# A nanobody against precorrin-2 dehydrogenase

The binder covered a surface of Halodesulfurarchaeum precorrin-2 dehydrogenase made of charged helices and a short, largely nonpolar strand. Everything said here about structures and binding comes from computational prediction rather than measurement.

Target: MIPLFHDFTDRRVVIFGGGAVAARKAALFATEAEVVVPSLAFHERFSEIDCRLHRTQIDGDLAAWYADDAFLVIPATDDAELNDRIAARAAEQGALVNRVDEAGRTITPSVIAGDNLTVGIATGGGSPAVSKYLRQQLEAEFETLDPMVELQSELRERAEDLPSAARREFLWDVLEDDRIHETLEAGKFEQARTLAMEHHP

Starting nanobody: EVQLVESGGGLVQAGGSLRLSCAASGSFDGILSIGWYRQAPGKQRVVVASIFLYTIKLYSNSVKGRFTISRDNAKNTVYLQMNSLKPEDTAVYYCWLEDYDDGDYWGQGTQVTVSS

Folding the sequences together gives this model.
């Protein structure tokens, strides 16, 4: 598999089913996409998720109707045969299909999502233990690295008048400054910015 | 085994503020979600706010704009800042942790009472 990140702004995601798995999928995609969830019943977590809930009984014709303008369809009912029919009808309409009950052509990887940094981890089903180990290592660094993305973006703009090599050196010096890492980890972004500007030629 | 200990509940007048804390301890594989549920008398327990996948903050519509969830950099303590409290916010508030592999854990709850 080749990883792609999609911009889901103005995209529609349809999640068939209202259980806990559907709620987790909705929470992820509703950060960016228009999410619609057709189901007869809804897990209580949906009360904290910004999505459209359509109370209805699902069948193959209804699945085709919802999939017509969908970018991504997620069959997440408790009925595997219904999920198969939803997947087939969605694919006929040209939607991407993410299966929750079996491997498909589109997967949602293990995700760590920050304000500025997103990491996805996939092993192709090879090792859940390796994915978990790597996730633990990355989560330990995220407190610093996520706000560092924002800081680096601001510094790059402030250094736009520097020659390219000088700008790279400045930005890299900031990345390697342990004082800035400690300050970002403490949530003191303004202080981190001040320290970073000490590196500016 | 995971233990969740809530604190910060109490009695407050409408329009007031409270800050809830939840300390998580013990052995867990990873936090998929951590947050707060509440249960009003005679009602079912419902989600209030949570942090999902490390940084995604989710709020029920009834508290959005008034409550703020946060997590310290140790990731073992979650806070709920509750502002502009209403009598309808009166409930037992439960800390909740969804383990990546091991299901859900619940605190014993802390009472929040908002008088009019």

Numbering runs sequentially along each chain, without an antibody scheme. Each round altered binder residues in the best design so far, called the parent sequence.

## CDR1 and the CDR2 backbone contact

In round 1, Asp29→Asn/Leu32→Phe/Leu58→His was predicted to bind worse than the parent sequence. Binder Asp29 had formed a salt bridge with target Lys132, while Leu32 and Leu58 lay against target Arg24 and Glu48. The variant had no reliable pose, leaving the cause open.

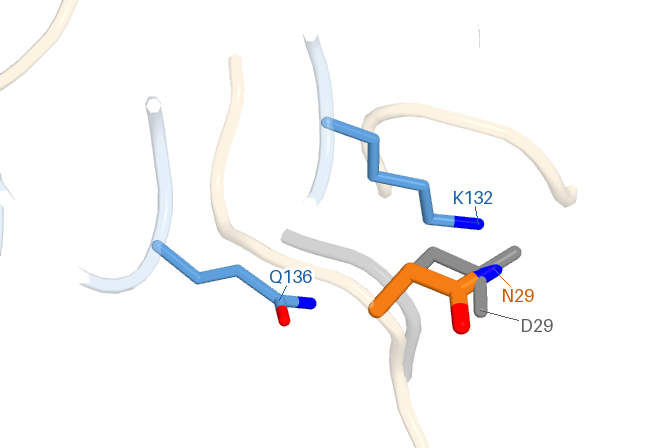
Asp29→Asn overlaid on the parent pose near target Lys132 and Gln136, with the old side chain gray, the new one orange and target residues blue. In every panel, a dashed line is a polar contact in that particular model; the discussion ignores those that don't recur across predictions.

Modelling of Thr55→Ala/Leu58→Phe in round 2 indicated impaired binding. Alanine lacks the hydroxyl with which binder Thr55 could hydrogen-bond to the target's Ala113 backbone. That may have mattered, but no dependable pose emerged.

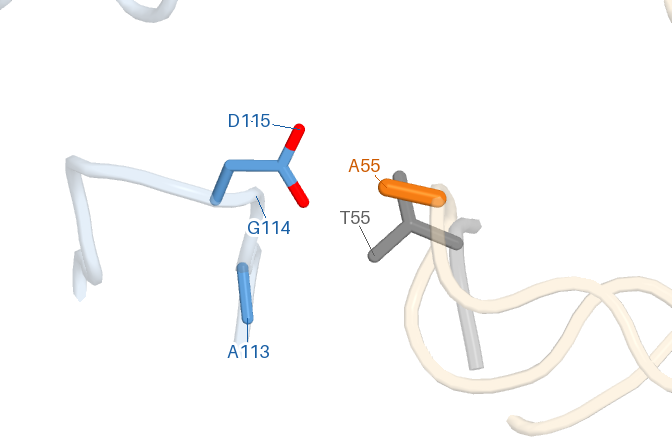
Thr55→Ala beside target Ala113, Gly114 and Asp115.

Following Asp29→Asn/Leu32→Phe/Thr55→Gln in round 3, the binder was expected to bind more tightly, and this became the parent sequence. Asn29 traded the salt bridge for contact with target Gln136 and Glu139, Phe32 stayed on target Arg24, and Gln55 bonded backbone to backbone with target Ala113. Binder Asp99 now paired with target Lys132, although Tyr100 lost its hydrogen bond to target Ser110. Since round 1 shared the first two changes, the difference lay in gaining Gln55, keeping Leu58, or both.

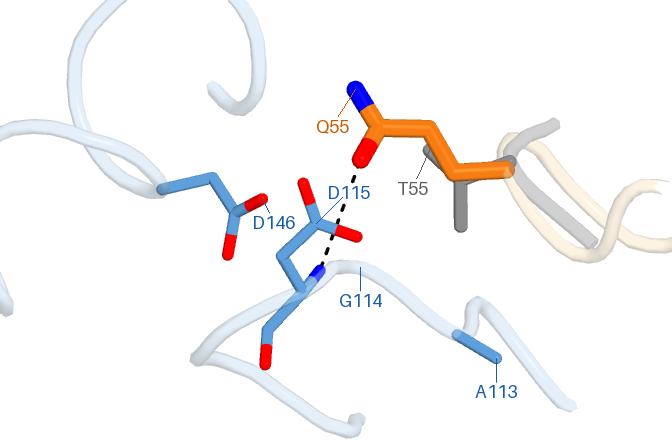
Thr55→Gln with target Ala113, Gly114, Asp115 and Asp146.

## CDR2 against the helices

Round 4 placed Phe52→Val/Leu58→His far below the parent sequence in predicted binding. Binder Phe52 had covered target Arg24, Ala27 and Leu28, a patch valine may be too short to span. Without a trustworthy pose, neither change could be singled out.

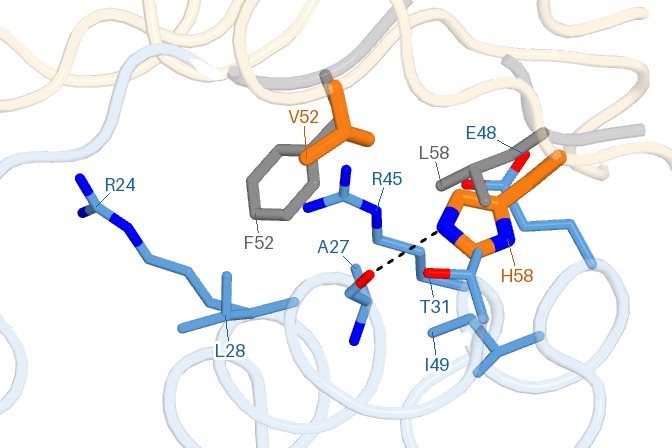
Phe52→Val/Leu58→His near target Arg24, Ala27, Leu28 and Glu48.

With Phe32→Leu/Phe52→Leu/Gln55→Thr in round 5, the modelled binder held the target less firmly. Leu32 only grazed target Arg24, and Leu52 kept target Ala27 and Leu28 but lost Arg24. Binder residues 53 and 55 both lost their backbone bonds to target Ala113. New contacts from binder Asn29 to target Lys132 and Arg135 apparently did not compensate.

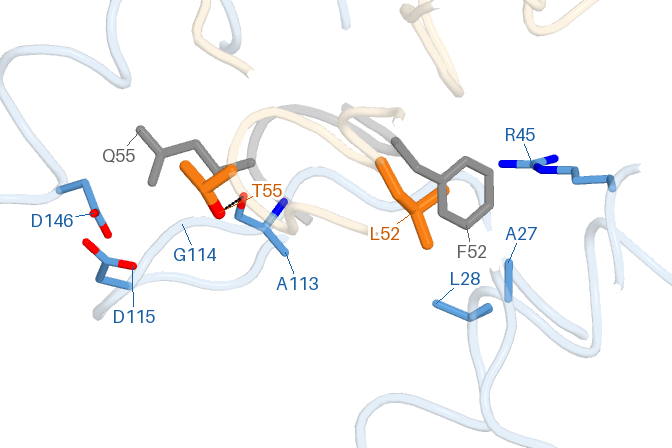
Phe52→Leu/Gln55→Thr with target Ala27, Leu28, Ala113 and Gly114.

In round 6, Phe52→Leu/Trp96→His was computed to be worse than the parent sequence. Leu52 made only glancing contacts, and His96 scarcely reached target Arg45, against which the tryptophan had rested. A broad ring suits arginine's flat, charged end, so lost coverage was a plausible cause.

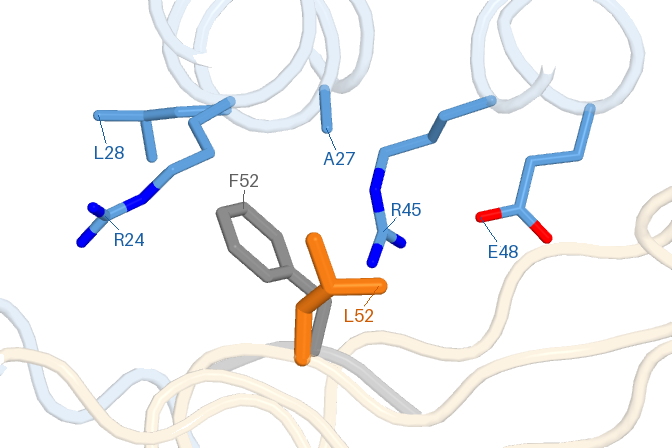
Phe52→Leu near target Arg24, Ala27, Leu28 and Arg45.

## CDR3 and the strand edge

The prediction for Tyr59→Thr/Tyr100→Met in round 7 was severely impaired binding. Binder Tyr59 had only brushed target Ser47 and Glu48, whereas Tyr100 lay against target Arg135. Either ring could have mattered, Tyr59 perhaps by supporting the nanobody's fold, but the variant could not be placed reliably.

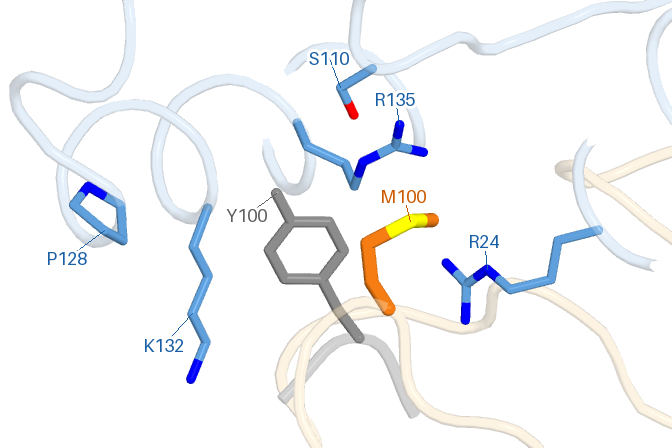
Tyr100→Met near target Ser110, Lys132 and Arg135.

After Gln55→Leu/Tyr59→Gly/Glu98→Val in round 8, the binder was expected to bind far less tightly. No credible pose was found. Valine could not reproduce binder Glu98's salt bridges to target Arg24 and Arg45, a likely cost, though glycine at 59 may also have loosened the binder's structure.

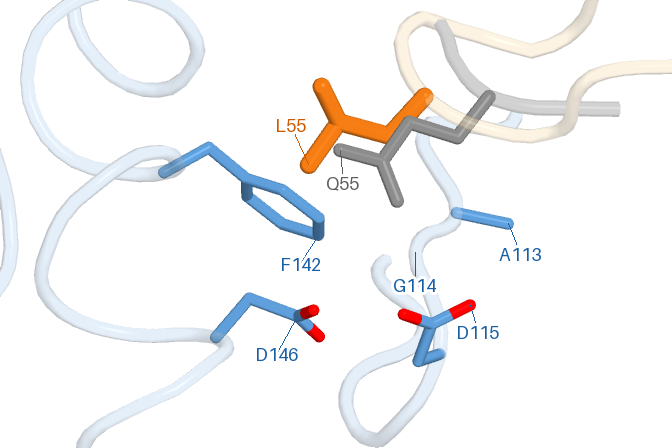
Gln55→Leu near target Ala113, Gly114 and Phe142.

Round 9 put Phe52→Ile/Gln55→Ser about level with the parent sequence in predicted binding, and it was not carried forward. Ile52 retained only target Ala27, while Ser55 hydrogen-bonded to the target's Ala113 backbone. Binder Tyr54 lost contact with target Gly114. The thinner contacts did not explain the tie, which showed that a ring at 52 was dispensable in this pairing.

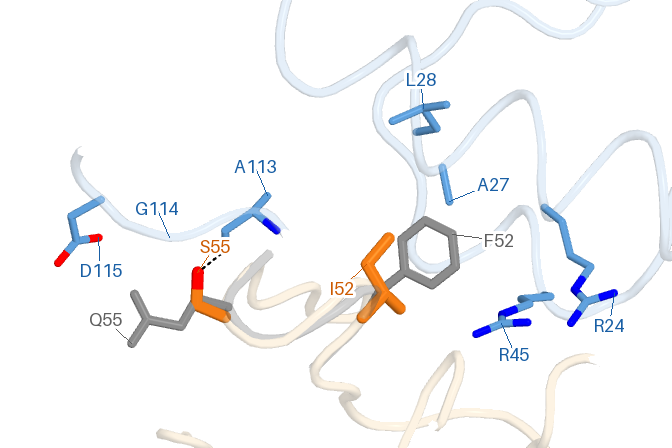
Phe52→Ile/Gln55→Ser with target Arg24, Ala27, Leu28 and Ala113.

With Asn29→Leu/Tyr54→His/Tyr100→Gln in round 10, the predicted hold on the target weakened. Binder Tyr54 had contacted target Ile112, Gly114, Glu139 and Phe142 and hydrogen-bonded to the Glu143 backbone; His54 merely skimmed target Ala113. Both backbone bonds to Ala113 disappeared, suggesting that the tyrosine helped seat CDR2. Leu29 still met target Glu139 and Gln100 target Arg135, which gained a salt bridge from binder Asp101.

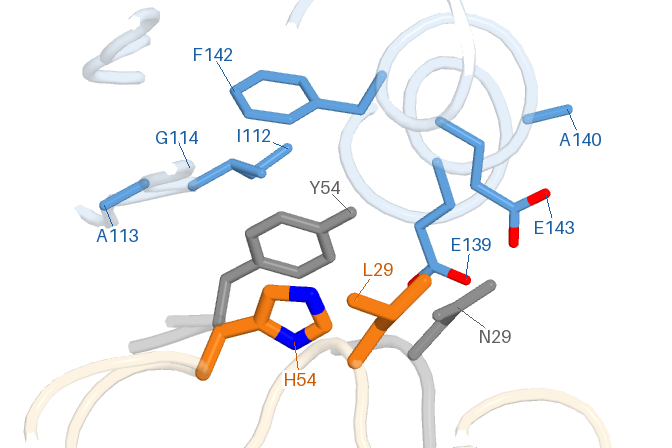
Asn29→Leu/Tyr54→His near target Ile112, Glu139, Phe142 and Glu143.

In round 11, Leu53→Val/Tyr100→Gln came out worse than the parent sequence in predicted binding. Val53 kept the backbone bond to target Ala113 but no longer reached target Leu28 and Val111, probably leaving that nonpolar patch underfilled. Gln100 had little contact with target Arg135, and binder Asn73 left target Glu143.

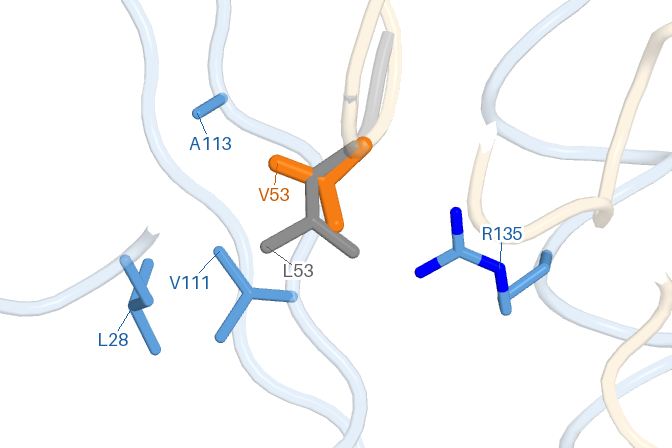
Leu53→Val with target Leu28, Val111, Ala113 and Arg135.

## The charged rim and the nonpolar patch

Modelling of Phe28→Ser/Asn29→Lys in round 12 indicated greatly impaired binding, with no convincing pose. Binder Phe28 had hardly met target Glu139 but may have shaped CDR1. Lys29, replacing a residue that touched target Gln136 and Glu139, might have been repelled by nearby target Lys132.

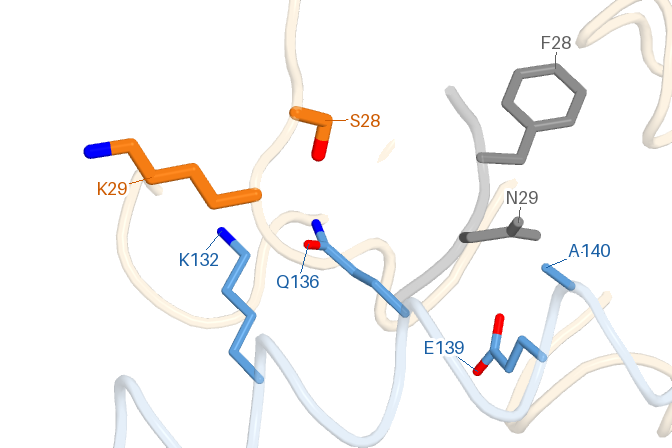
Phe28→Ser/Asn29→Lys overlaid on the parent pose near target Lys132, Gln136 and Glu139.

Following Phe52→Tyr/Leu53→Phe in round 13, tighter binding was predicted, and the variant became the parent sequence. Tyr52 left target Arg24 and Leu28 and hydrogen-bonded to target Arg45 and Glu48, as suits a hydroxyl that can both accept and donate. Phe53 covered target Ala27, Leu28 and Val111 and kept the Ala113 bond. Binder Ser50 gained a backbone bond to target Glu48, and Asp102 paired with target Lys132. The two rings seemed to divide the polar and nonpolar work, though neither was tested alone.

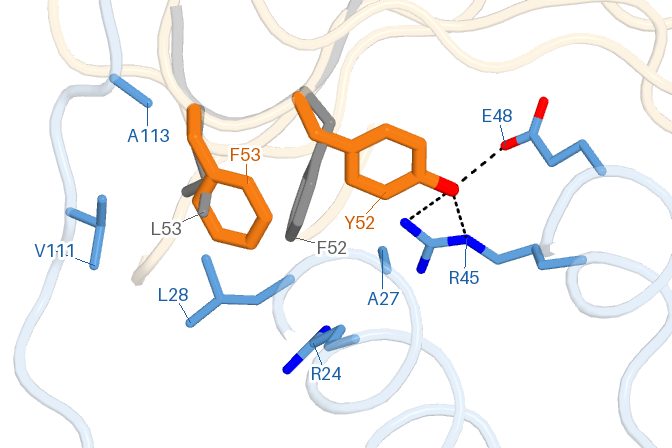
Phe52→Tyr/Leu53→Phe with target Ala27, Leu28, Arg45, Glu48 and Val111.

Round 14 placed Leu58→His/Gly103→Asn above the parent sequence in predicted binding, and both changes were carried forward. His58 kept leucine's contacts with target Ala27 and Glu48, reached Ile49 and hydrogen-bonded to the Ala27 backbone, which leucine's side chain cannot do. Residue 103 made no lasting contact before or after, so His58 was the likelier contributor, although it had fared poorly in different company in rounds 1 and 4. Binder Asn29 shifted from target Glu139 to Lys132, Gly30 lost its backbone bonds, and Asp102 gained a salt bridge to target Arg24.

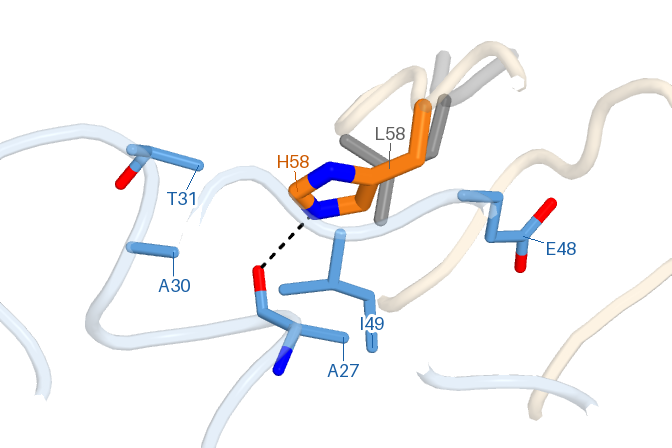
Leu58→His with target Ala27, Thr31, Glu48 and Ile49.

With Asn29→Leu/Ser50→Gly/Tyr54→Leu in round 15, the binder was predicted to hold the target far less firmly. All three original residues had made hydrogen bonds: Asn29 to target Lys132, Ser50 to target Arg45 and Glu48, and Tyr54 to target Glu143. None of the replacements has a polar side chain, a plausible explanation that no reliable pose was available to confirm.

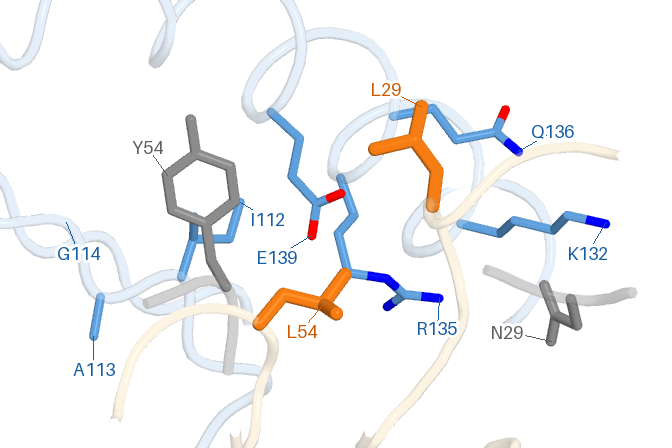
Asn29→Leu/Tyr54→Leu overlaid on the parent pose near target Ile112, Lys132 and Glu139.

## What the target wants

The best design came from round 14 and carried Asp29→Asn/Leu32→Phe/Phe52→Tyr/Leu53→Phe/Thr55→Gln/Leu58→His/Gly103→Asn. It was predicted to bind far better than the start, with moderate confidence in its interface.

Final nanobody: EVQLVESGGGLVQAGGSLRLSCAASGSFNGIFSIGWYRQAPGKQRVVVASIYFYQIKHYSNSVKGRFTISRDNAKNTVYLQMNSLKPEDTAVYYCWLEDYDDNDYWGQGTQVTVSS

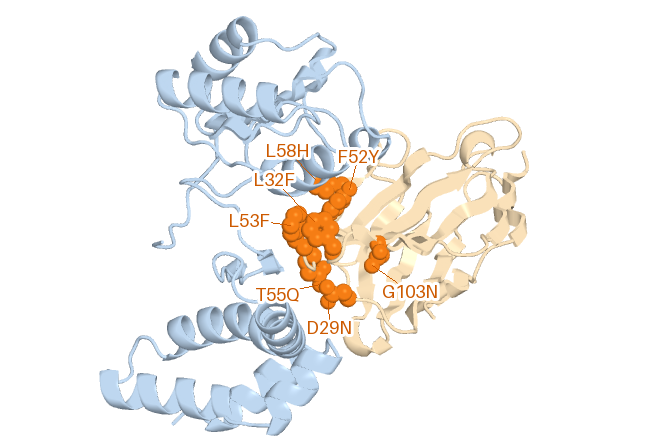
The final complex, with the target pale blue, the binder pale orange and side chains that differ from the start as orange spheres.

The predictions favored an interface centered on CDR2, though every change was tested alongside others. They favored a large hydrophobic residue at binder position 53 over target Leu28 and Val111, Tyr54 against target Ile112 and Phe142, and a polar residue at 55, with backbone pairing to target Ala113. Binder Ser50, Tyr52 and His58 supplied hydrogen bonds around target Arg45, Glu48 and Ala27.

On the basic rim, they favored rings at binder positions 32, 96 and 100 against target Arg24, Arg45 and Arg135, acidic Glu98 and Asp102 for salt bridges, and neutral, polar Asn29 beside target Lys132. They weighed against combinations that shrank residues 53, 54, 96 or 100, removed Glu98's charge, put leucine or lysine at 29, or replaced the lightly contacting binder rings Phe28 and Tyr59.